User: The target is an IPExxxVDY family protein from Myroides: MGMVKYRLDDLIDYEDYKLIAIHSSRKEDYKVVYFINAVLEIFLERSKNDVDIHTEDGRATFSFFEYDDIDHHVYWKLVSNKAFLTPESGVDSPLFTSVHHPITKQGYLVPELKVVDYLIKIEEADYQFDIGTIIEKLNSIKIISTAYEIKQETLKNKNNLIF
The starting design is a 73-residue minibinder: GPTPEQRAAAEKTLERLFDMLGVVARKIVALRRKIARNGGRATPAERREEAELEAENAALRAAFLDTIDRYLE

Here is the predicted structure of the unmutated complex.
Amino acid sequence: MGMVKYRLDDLIDYEDYKLIAIHSSRKEDYKVVYFINAVLEIFLERSKNDVDIHTEDGRATFSFFEYDDIDHHVYWKLVSNKAFLTPESGVDSPLFTSVHHPITKQGYLVPELKVVDYLIKIEEADYQFDIGTIIEKLNSIKIISTAYEIKQETLKNKNNLIF
Amino acid sequence: GPTPEQRAAAEKTLERLFDMLGVVARKIVALRRKIARNGGRATPAERREEAELEAENAALRAAFLDTIDRYLE
């Protein structure tokens, strides 16, 4: 048996958050956030800064909401998983551009989750945090098609979840 | 059911209500942080302010749901 034991302090990707995927039937982030706030009795608010990701195909800006729940000692974050890409190098304006057809590509915060509309990141939750109850409440929202926990250790590309 | 024009007006109303809810939420959060910094001991004035903000929040939430129920669902 050649199983390698890792000490907790030896892990480079020490995680302390829970992740929930949200599928929504509505496009407007504020509608989803409203019902989440109502059902969970929290106050997610649009952050001053969205989450910006720079890729070889362009820049994507994902809407970002957050709430520091000091009464329950957890930090709530909600982010869109989908955004349109915009070109990063538009400063050099060639005088003779003939392209009138805008290129619209969709970018993903977590590309392996491209069917997911929103991600909820819950930080600093202790062992008594009942994520099952949270997911039940989220699934009661009419405009949420489904909500479920993602075990973040199963993700291959989670570098964009550092925010 | 509602006309396309009524639906468009309802969508604008929802956006305005959500913005107003955000303003109230910021005030509630700020007040709760202030109370927490003082060991959780709210003054009578702070208790009144919190109650007023919670009532405003509840009224805005009711208006949001009513708009959804009448025009968008």
């Amino acid at each position: 048996m050649g199983m390698v034991k890792y000490r907790l302090d030896d892990l480079i990707d020490y995680e302390d958050y829970k992740l929930i995927a949200i599928h929504s039937s509505r496009k407007e982030d504020y509608k989803v956030v409203y019902f989440i706030n109502a059902v969970l009795e929290i106050f997610l608010e649009r952050s001053k800064n969205d989450v910006d990701i720079h890729t070889e195909d362009g820049r994507a800006t994902f809407s970002f909401f957050e709430y520091d729940d000091i009464d329950h000692h957890v930090y709530w974050k909600l982010v869109s998983n989908k955004a349109f890409l915009t070109p990063e190098s538009g400063v050099d304006s060639p005088l003779f551009t003939s392209v009138h057809h805008p290129i619209t590509k969709q970018g993903y915060l977590v590309p392996e989750l491209k069917v997911v509309d929103y991600l909820i990141k819950i930080e600093e939750a202790d062992y008594q945090f009942d994520i099952g109850t949270i997911i039940e409440k989220l699934n009661s929202i009419k405009i949420i098609s489904t909500a479920y926990e993602i075990k973040q250790e199963t993700l291959k590309n989670k570098n964009n979840l550092i925010f | 059911g509602p006309t396309p024009e009524q639906r468009a007006a309802a969508e604008k109303t929802l956006e305005r209500l959500f913005d107003m809810l955000g303003v109230v939420a910021r005030k509630i959060v700020a007040l709760r942080r202030k109370i927490a910094r003082n060991g959780g001991r709210a003054t009578p004035a702070e208790r009144r302010e919190e109650a007023e903000l919670e009532a405003e929040n509840a009224a805005l939430r009711a208006a949001f749901l009513d708009t959804i129920d009448r025009y968008l669902e």
How does it sit on the target?

Expert: Two helices form the interface. On the first, binder F18 nestles among target Y30, V33, Y34 and F65, while binder A25, I28 and V29 cover target F43. On the second, binder R61 and F64 meet target Y34, and binder L65 and I68 meet target F35. All structures and outcomes here are computed predictions, not measurements.

User: What does L72R do?

Expert: Binder L72, at the end of the second helix, grazes target R26 and K31. The change is predicted to be beneficial, and this variant becomes the current lead. The arginine sits near the similarly charged target K142, so its contacts do not explain the gain.

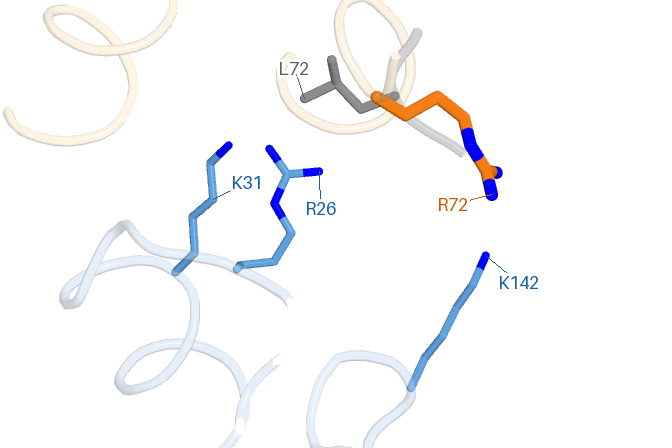
L72R beside target R26, K31 and K142, with the old side chain gray, the new one orange and target residues blue. In every panel, a dashed line is a polar contact in that particular model; the text follows the consensus of the predictions, so the two can differ.

User: How about E11F+G22E?

Expert: In the first helix, binder E11 lies against target E28, hydrogen-bonds to target Y30 and forms a salt bridge with target K31. Binder G22 brushes target E45. This variant is far less likely to bind, by the model, and is dropped. It has no reliable placement on the target. Lost polar contacts or repulsion from target E45 could be responsible, but the two changes cannot be separated.

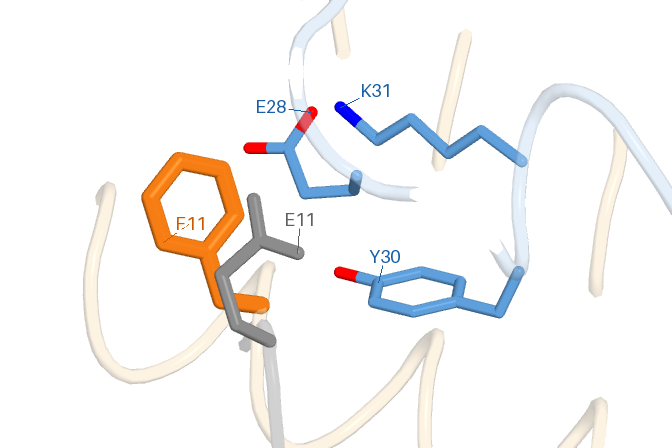
E11F with target E28, Y30 and K31.

User: And R61E?

Expert: In the current lead, binder R61 on the second helix only skims target Y34. The change is predicted to be strongly beneficial and is kept. The glutamate rests against target Y34 and hydrogen-bonds to it. The binder also shifts: its R26 reaches target F43, its R33 pairs with target D71, and its E11 moves from target E28 toward target D29. A carboxylate probably suits the tyrosine hydroxyl, though the shift may contribute too.

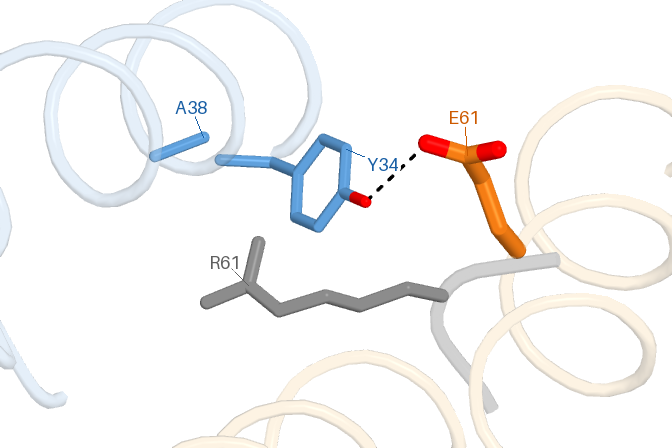
R61E with target Y34 and A38.

User: What happens with E15D?

Expert: Binder E15, in the first helix, leans on target Y30. Shortening it is predicted to be neutral, so glutamate stays. Aspartate trades that packing for a hydrogen bond to the same tyrosine, apparently an even exchange.

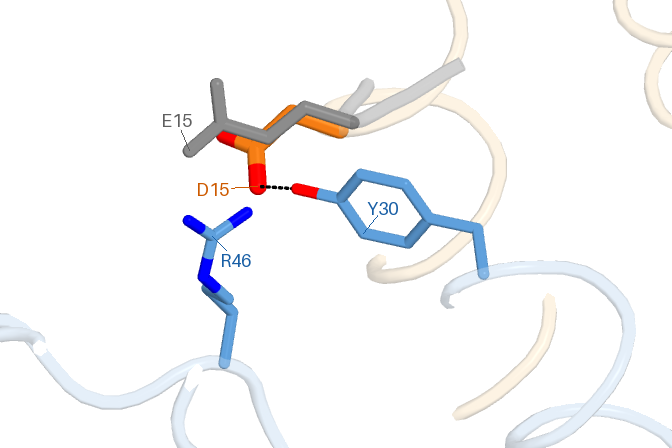
E15D with target Y30 and R46.

User: What about E15W?

Expert: This replaces the same glutamate against target Y30. The variant is predicted to be strongly deleterious and is set aside. Tryptophan touches target Y30 and R46 and hydrogen-bonds to the tyrosine, so the contacts offer no clear explanation. Its bulk may suit the site poorly.

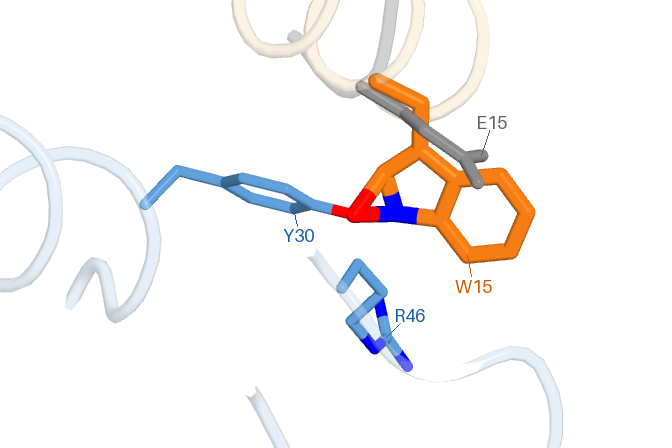
E15W with target Y30 and R46.

User: How does E11Q fare?

Expert: Binder E11 now lies near another acid, target D29. With glutamine the design is more likely to bind, by the model, and becomes the current lead. Binder Q11 makes only slight contact with target Y30, while binder D69 gains a salt bridge to target K31. Removing the charge while keeping the size probably relieves repulsion.

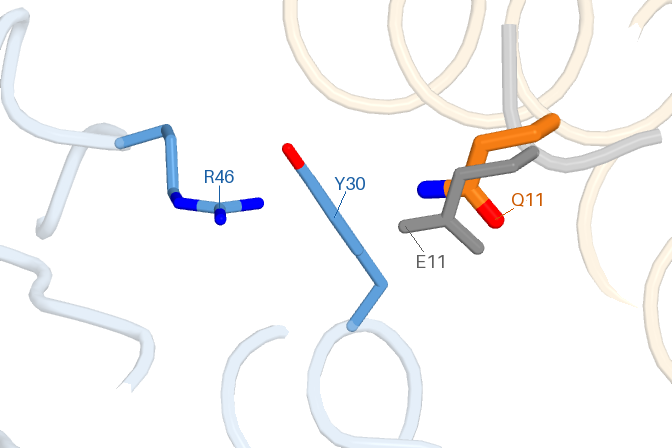
E11Q with target Y30 and R46.

User: What does R26Y do?

Expert: Binder R26, in the first helix, lies across target F43 and forms a salt bridge with target E45. The change is predicted to be neutral and is not kept. Tyrosine retains the packing without the bridge, suggesting that this charge pair is dispensable.

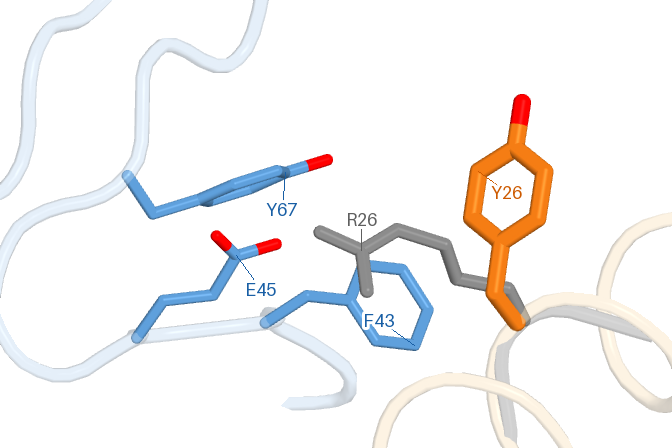
Binder R26Y with target F43, E45 and Y67.

User: And L14V+R72L?

Expert: Binder L14, in the first helix, contacts target Y30, and binder R72 now sits near the positive target R26. Together the changes are predicted to be beneficial, and both carry forward. Valine still touches target Y30, and the restored leucine meets target E28. Binder E73 settles against target R26 and E28, replacing binder D69 as that arginine's salt-bridge partner. Less repulsion at the binder's tail may help, but neither change can be credited alone, especially as L72R is favored in the starting design.

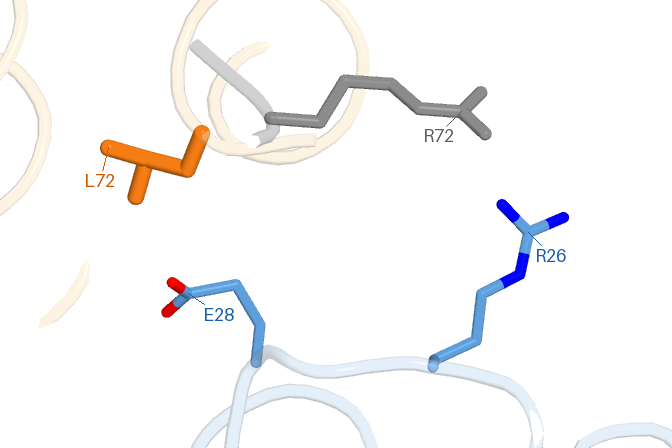
R72L with target R26 and E28.

User: What does E15W do in this background?

Expert: Binder E15 still rests on target Y30. The variant is less likely to bind, by the model, so the current lead stands. Tryptophan reaches target Y30, R46 and F65, while binder E73 loses its packing against target R26 and E28. Accommodating the large ring may disturb the fit elsewhere.

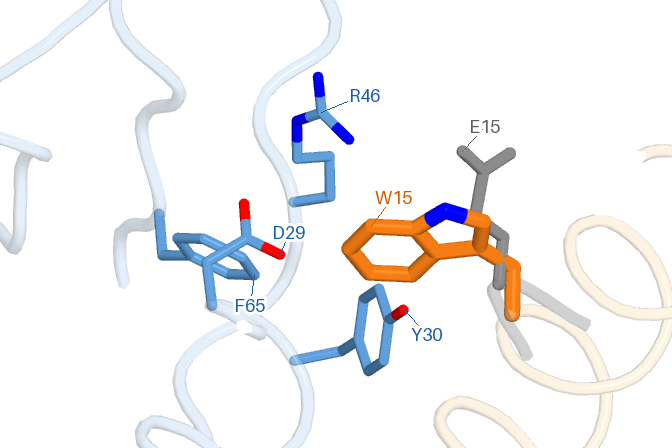
E15W with target D29, Y30, R46 and F65.

User: How about E73H?

Expert: The binder's terminal E73 touches target R26 and E28 and forms salt bridges with target R26 and K31. The prediction is neutral, and glutamate stays. Histidine lies against target R26 and hydrogen-bonds to it, while binder L72 loses contact with target E28. The new bond may partly offset the losses.

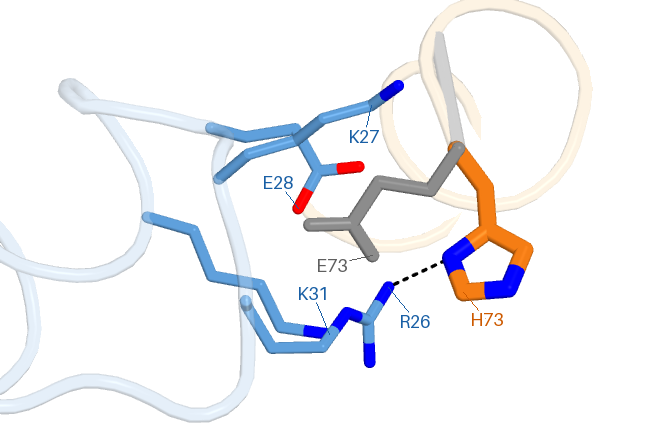
E73H with target R26, K27, E28 and K31.

User: What comes of A25Y+L65D?

Expert: Binder A25 sits against target F43, and binder L65, on the other helix, against target K31 and F35. The pair is predicted to be deleterious and is dropped. Tyrosine touches target A38 and F43 and hydrogen-bonds to the alanine's backbone, while aspartate pairs with target K31. Binder D69 gains a salt bridge to target R26, but those from binder R33 to target D71 and binder E73 to target K31 disappear. Losing the nonpolar cover on target F35 is a plausible cause, though the larger tyrosine could also be responsible.

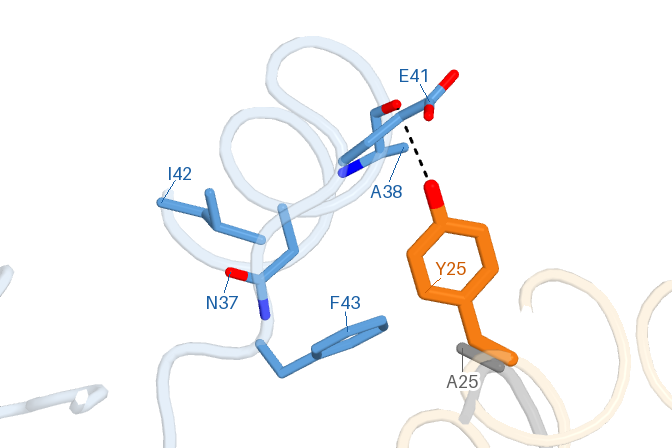
A25Y with target N37, A38, E41, I42 and F43.

User: And R33Y?

Expert: Binder R33, late in the first helix, forms a salt bridge with target D71. By the model, this variant is about as likely to bind as the current lead, which stays. Tyrosine finds no lasting contact, so the bridge probably contributes little.

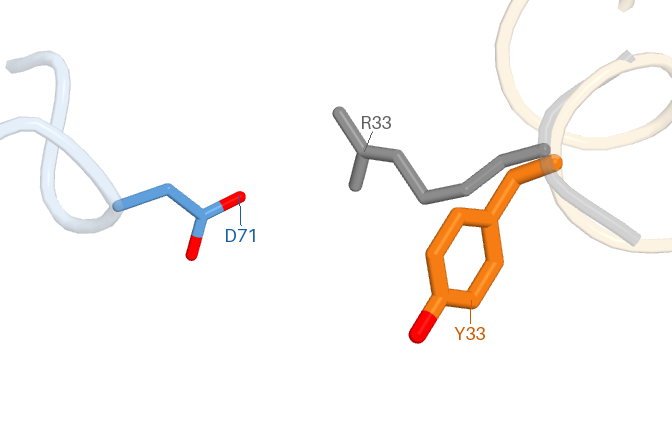
R33Y with target D71.

User: What about E73Q?

Expert: Binder E73 pairs with target R26 and K31 and touches target E28. Removing its charge is predicted to be neutral, and the change is not adopted. Glutamine merely brushes target R26. As with histidine, this suggests the terminal salt bridges are optional.

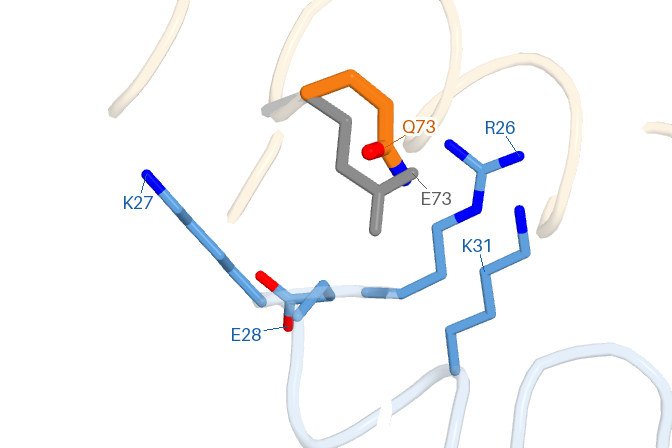
E73Q with target R26, K27, E28 and K31.

User: How does I68K fare?

Expert: Binder I68, in the second helix, fits against target E28 and K31. Lysine makes the design less likely to bind, by the model, so isoleucine stays. The lysine hardly reaches target E28, and binder E73 loses its contacts with target R26 and E28. The site seems to favor nonpolar packing along the carbon portions of these charged side chains.

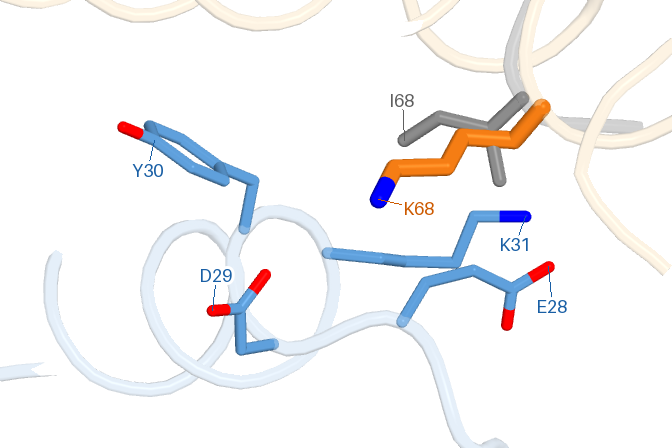
I68K with target E28, D29, Y30 and K31.

User: And L72K?

Expert: Binder L72 rests on target E28. This change is predicted to be neutral, leaving the current lead in place. Lysine keeps the contact, its carbon chain presumably standing in for leucine.

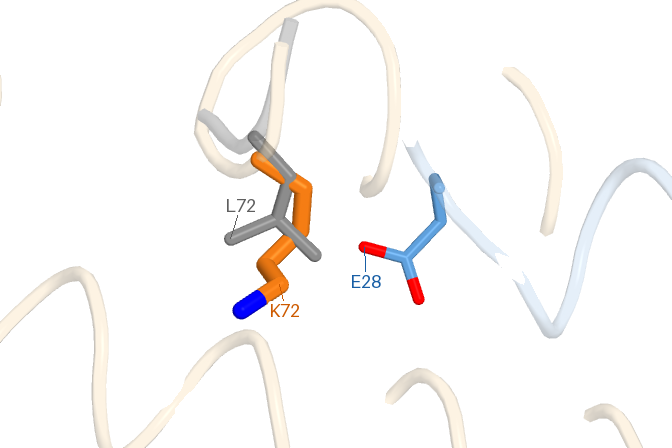
L72K with target E28.

User: What happens with E15V+F64I?

Expert: Binder E15 touches target Y30, and binder F64, in the second helix, lies among target Y30, K31 and Y34. The combination is predicted to be strongly deleterious and is rejected. No dependable bound arrangement emerges. Removing a ring that contacts both tyrosines may leave a gap, but the valine's share in the outcome is unknown.

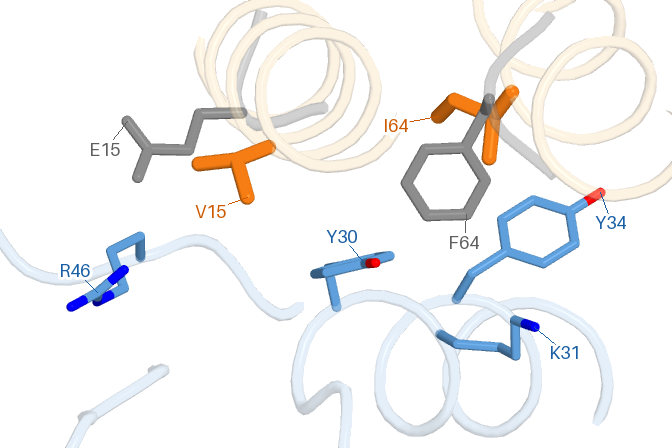
E15V+F64I with target Y30, K31, Y34 and R46.

User: What does R26F+D69Y do?

Expert: Binder R26 contacts target F43 and pairs with target E45, while binder D69, in the second helix, pairs with target K31. The variant is predicted to be neutral and is not kept. Phenylalanine stays against target F43, tyrosine has no consistent partner, and binder E73 loses its packing on target R26 and E28. Both replaced salt bridges appear dispensable, unless the changes offset each other.

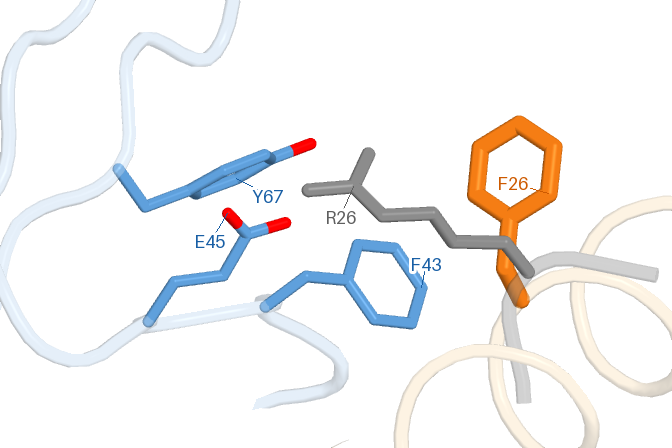
Binder R26F with target F43, E45 and Y67.

User: Which design ranks highest overall?

Expert: The design carrying E11Q+L14V+R61E is far more likely to bind than the start, by the model, and its interface is confidently predicted. Its sequence is: GPTPEQRAAAQKTVERLFDMLGVVARKIVALRRKIARNGGRATPAERREEAELEAENAALEAAFLDTIDRYLE

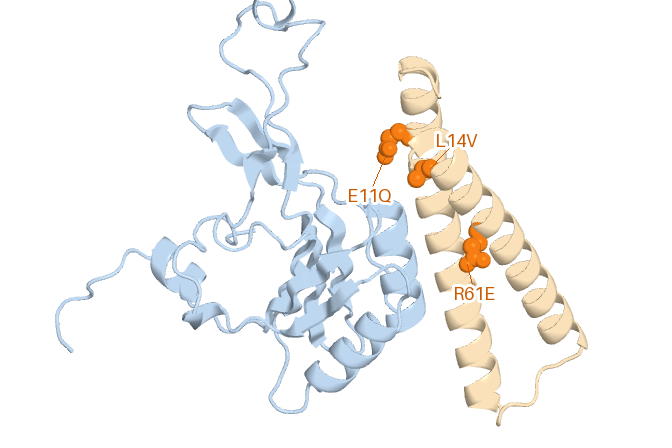
The final complex, with the target pale blue, the binder pale orange and the side chains from E11Q+L14V+R61E as orange spheres.

User: What does this target want from a binder?

Expert: The predictions favor nonpolar cover over the target's aromatic residues. Binder V14, F18, L21 and F64 surround target Y30 and Y34, binder A25, R26 and V29 cover target F43, and binder L65 meets target F35. Much of this rests on modelled contacts or paired changes, not isolated ones.

Single changes favor glutamate at binder position 61 to hydrogen-bond with target Y34, uncharged glutamine at 11 near the acidic target D29, glutamate or aspartate at 15, and nonpolar isoleucine at 68. Binder positions 26, 33 and 73 tolerate losing their salt bridges, and the preference at 72 appears to depend on the background.

The predictions argue against tryptophan at binder position 15 and lysine at 68, and against the combinations E11F+G22E, A25Y+L65D and E15V+F64I.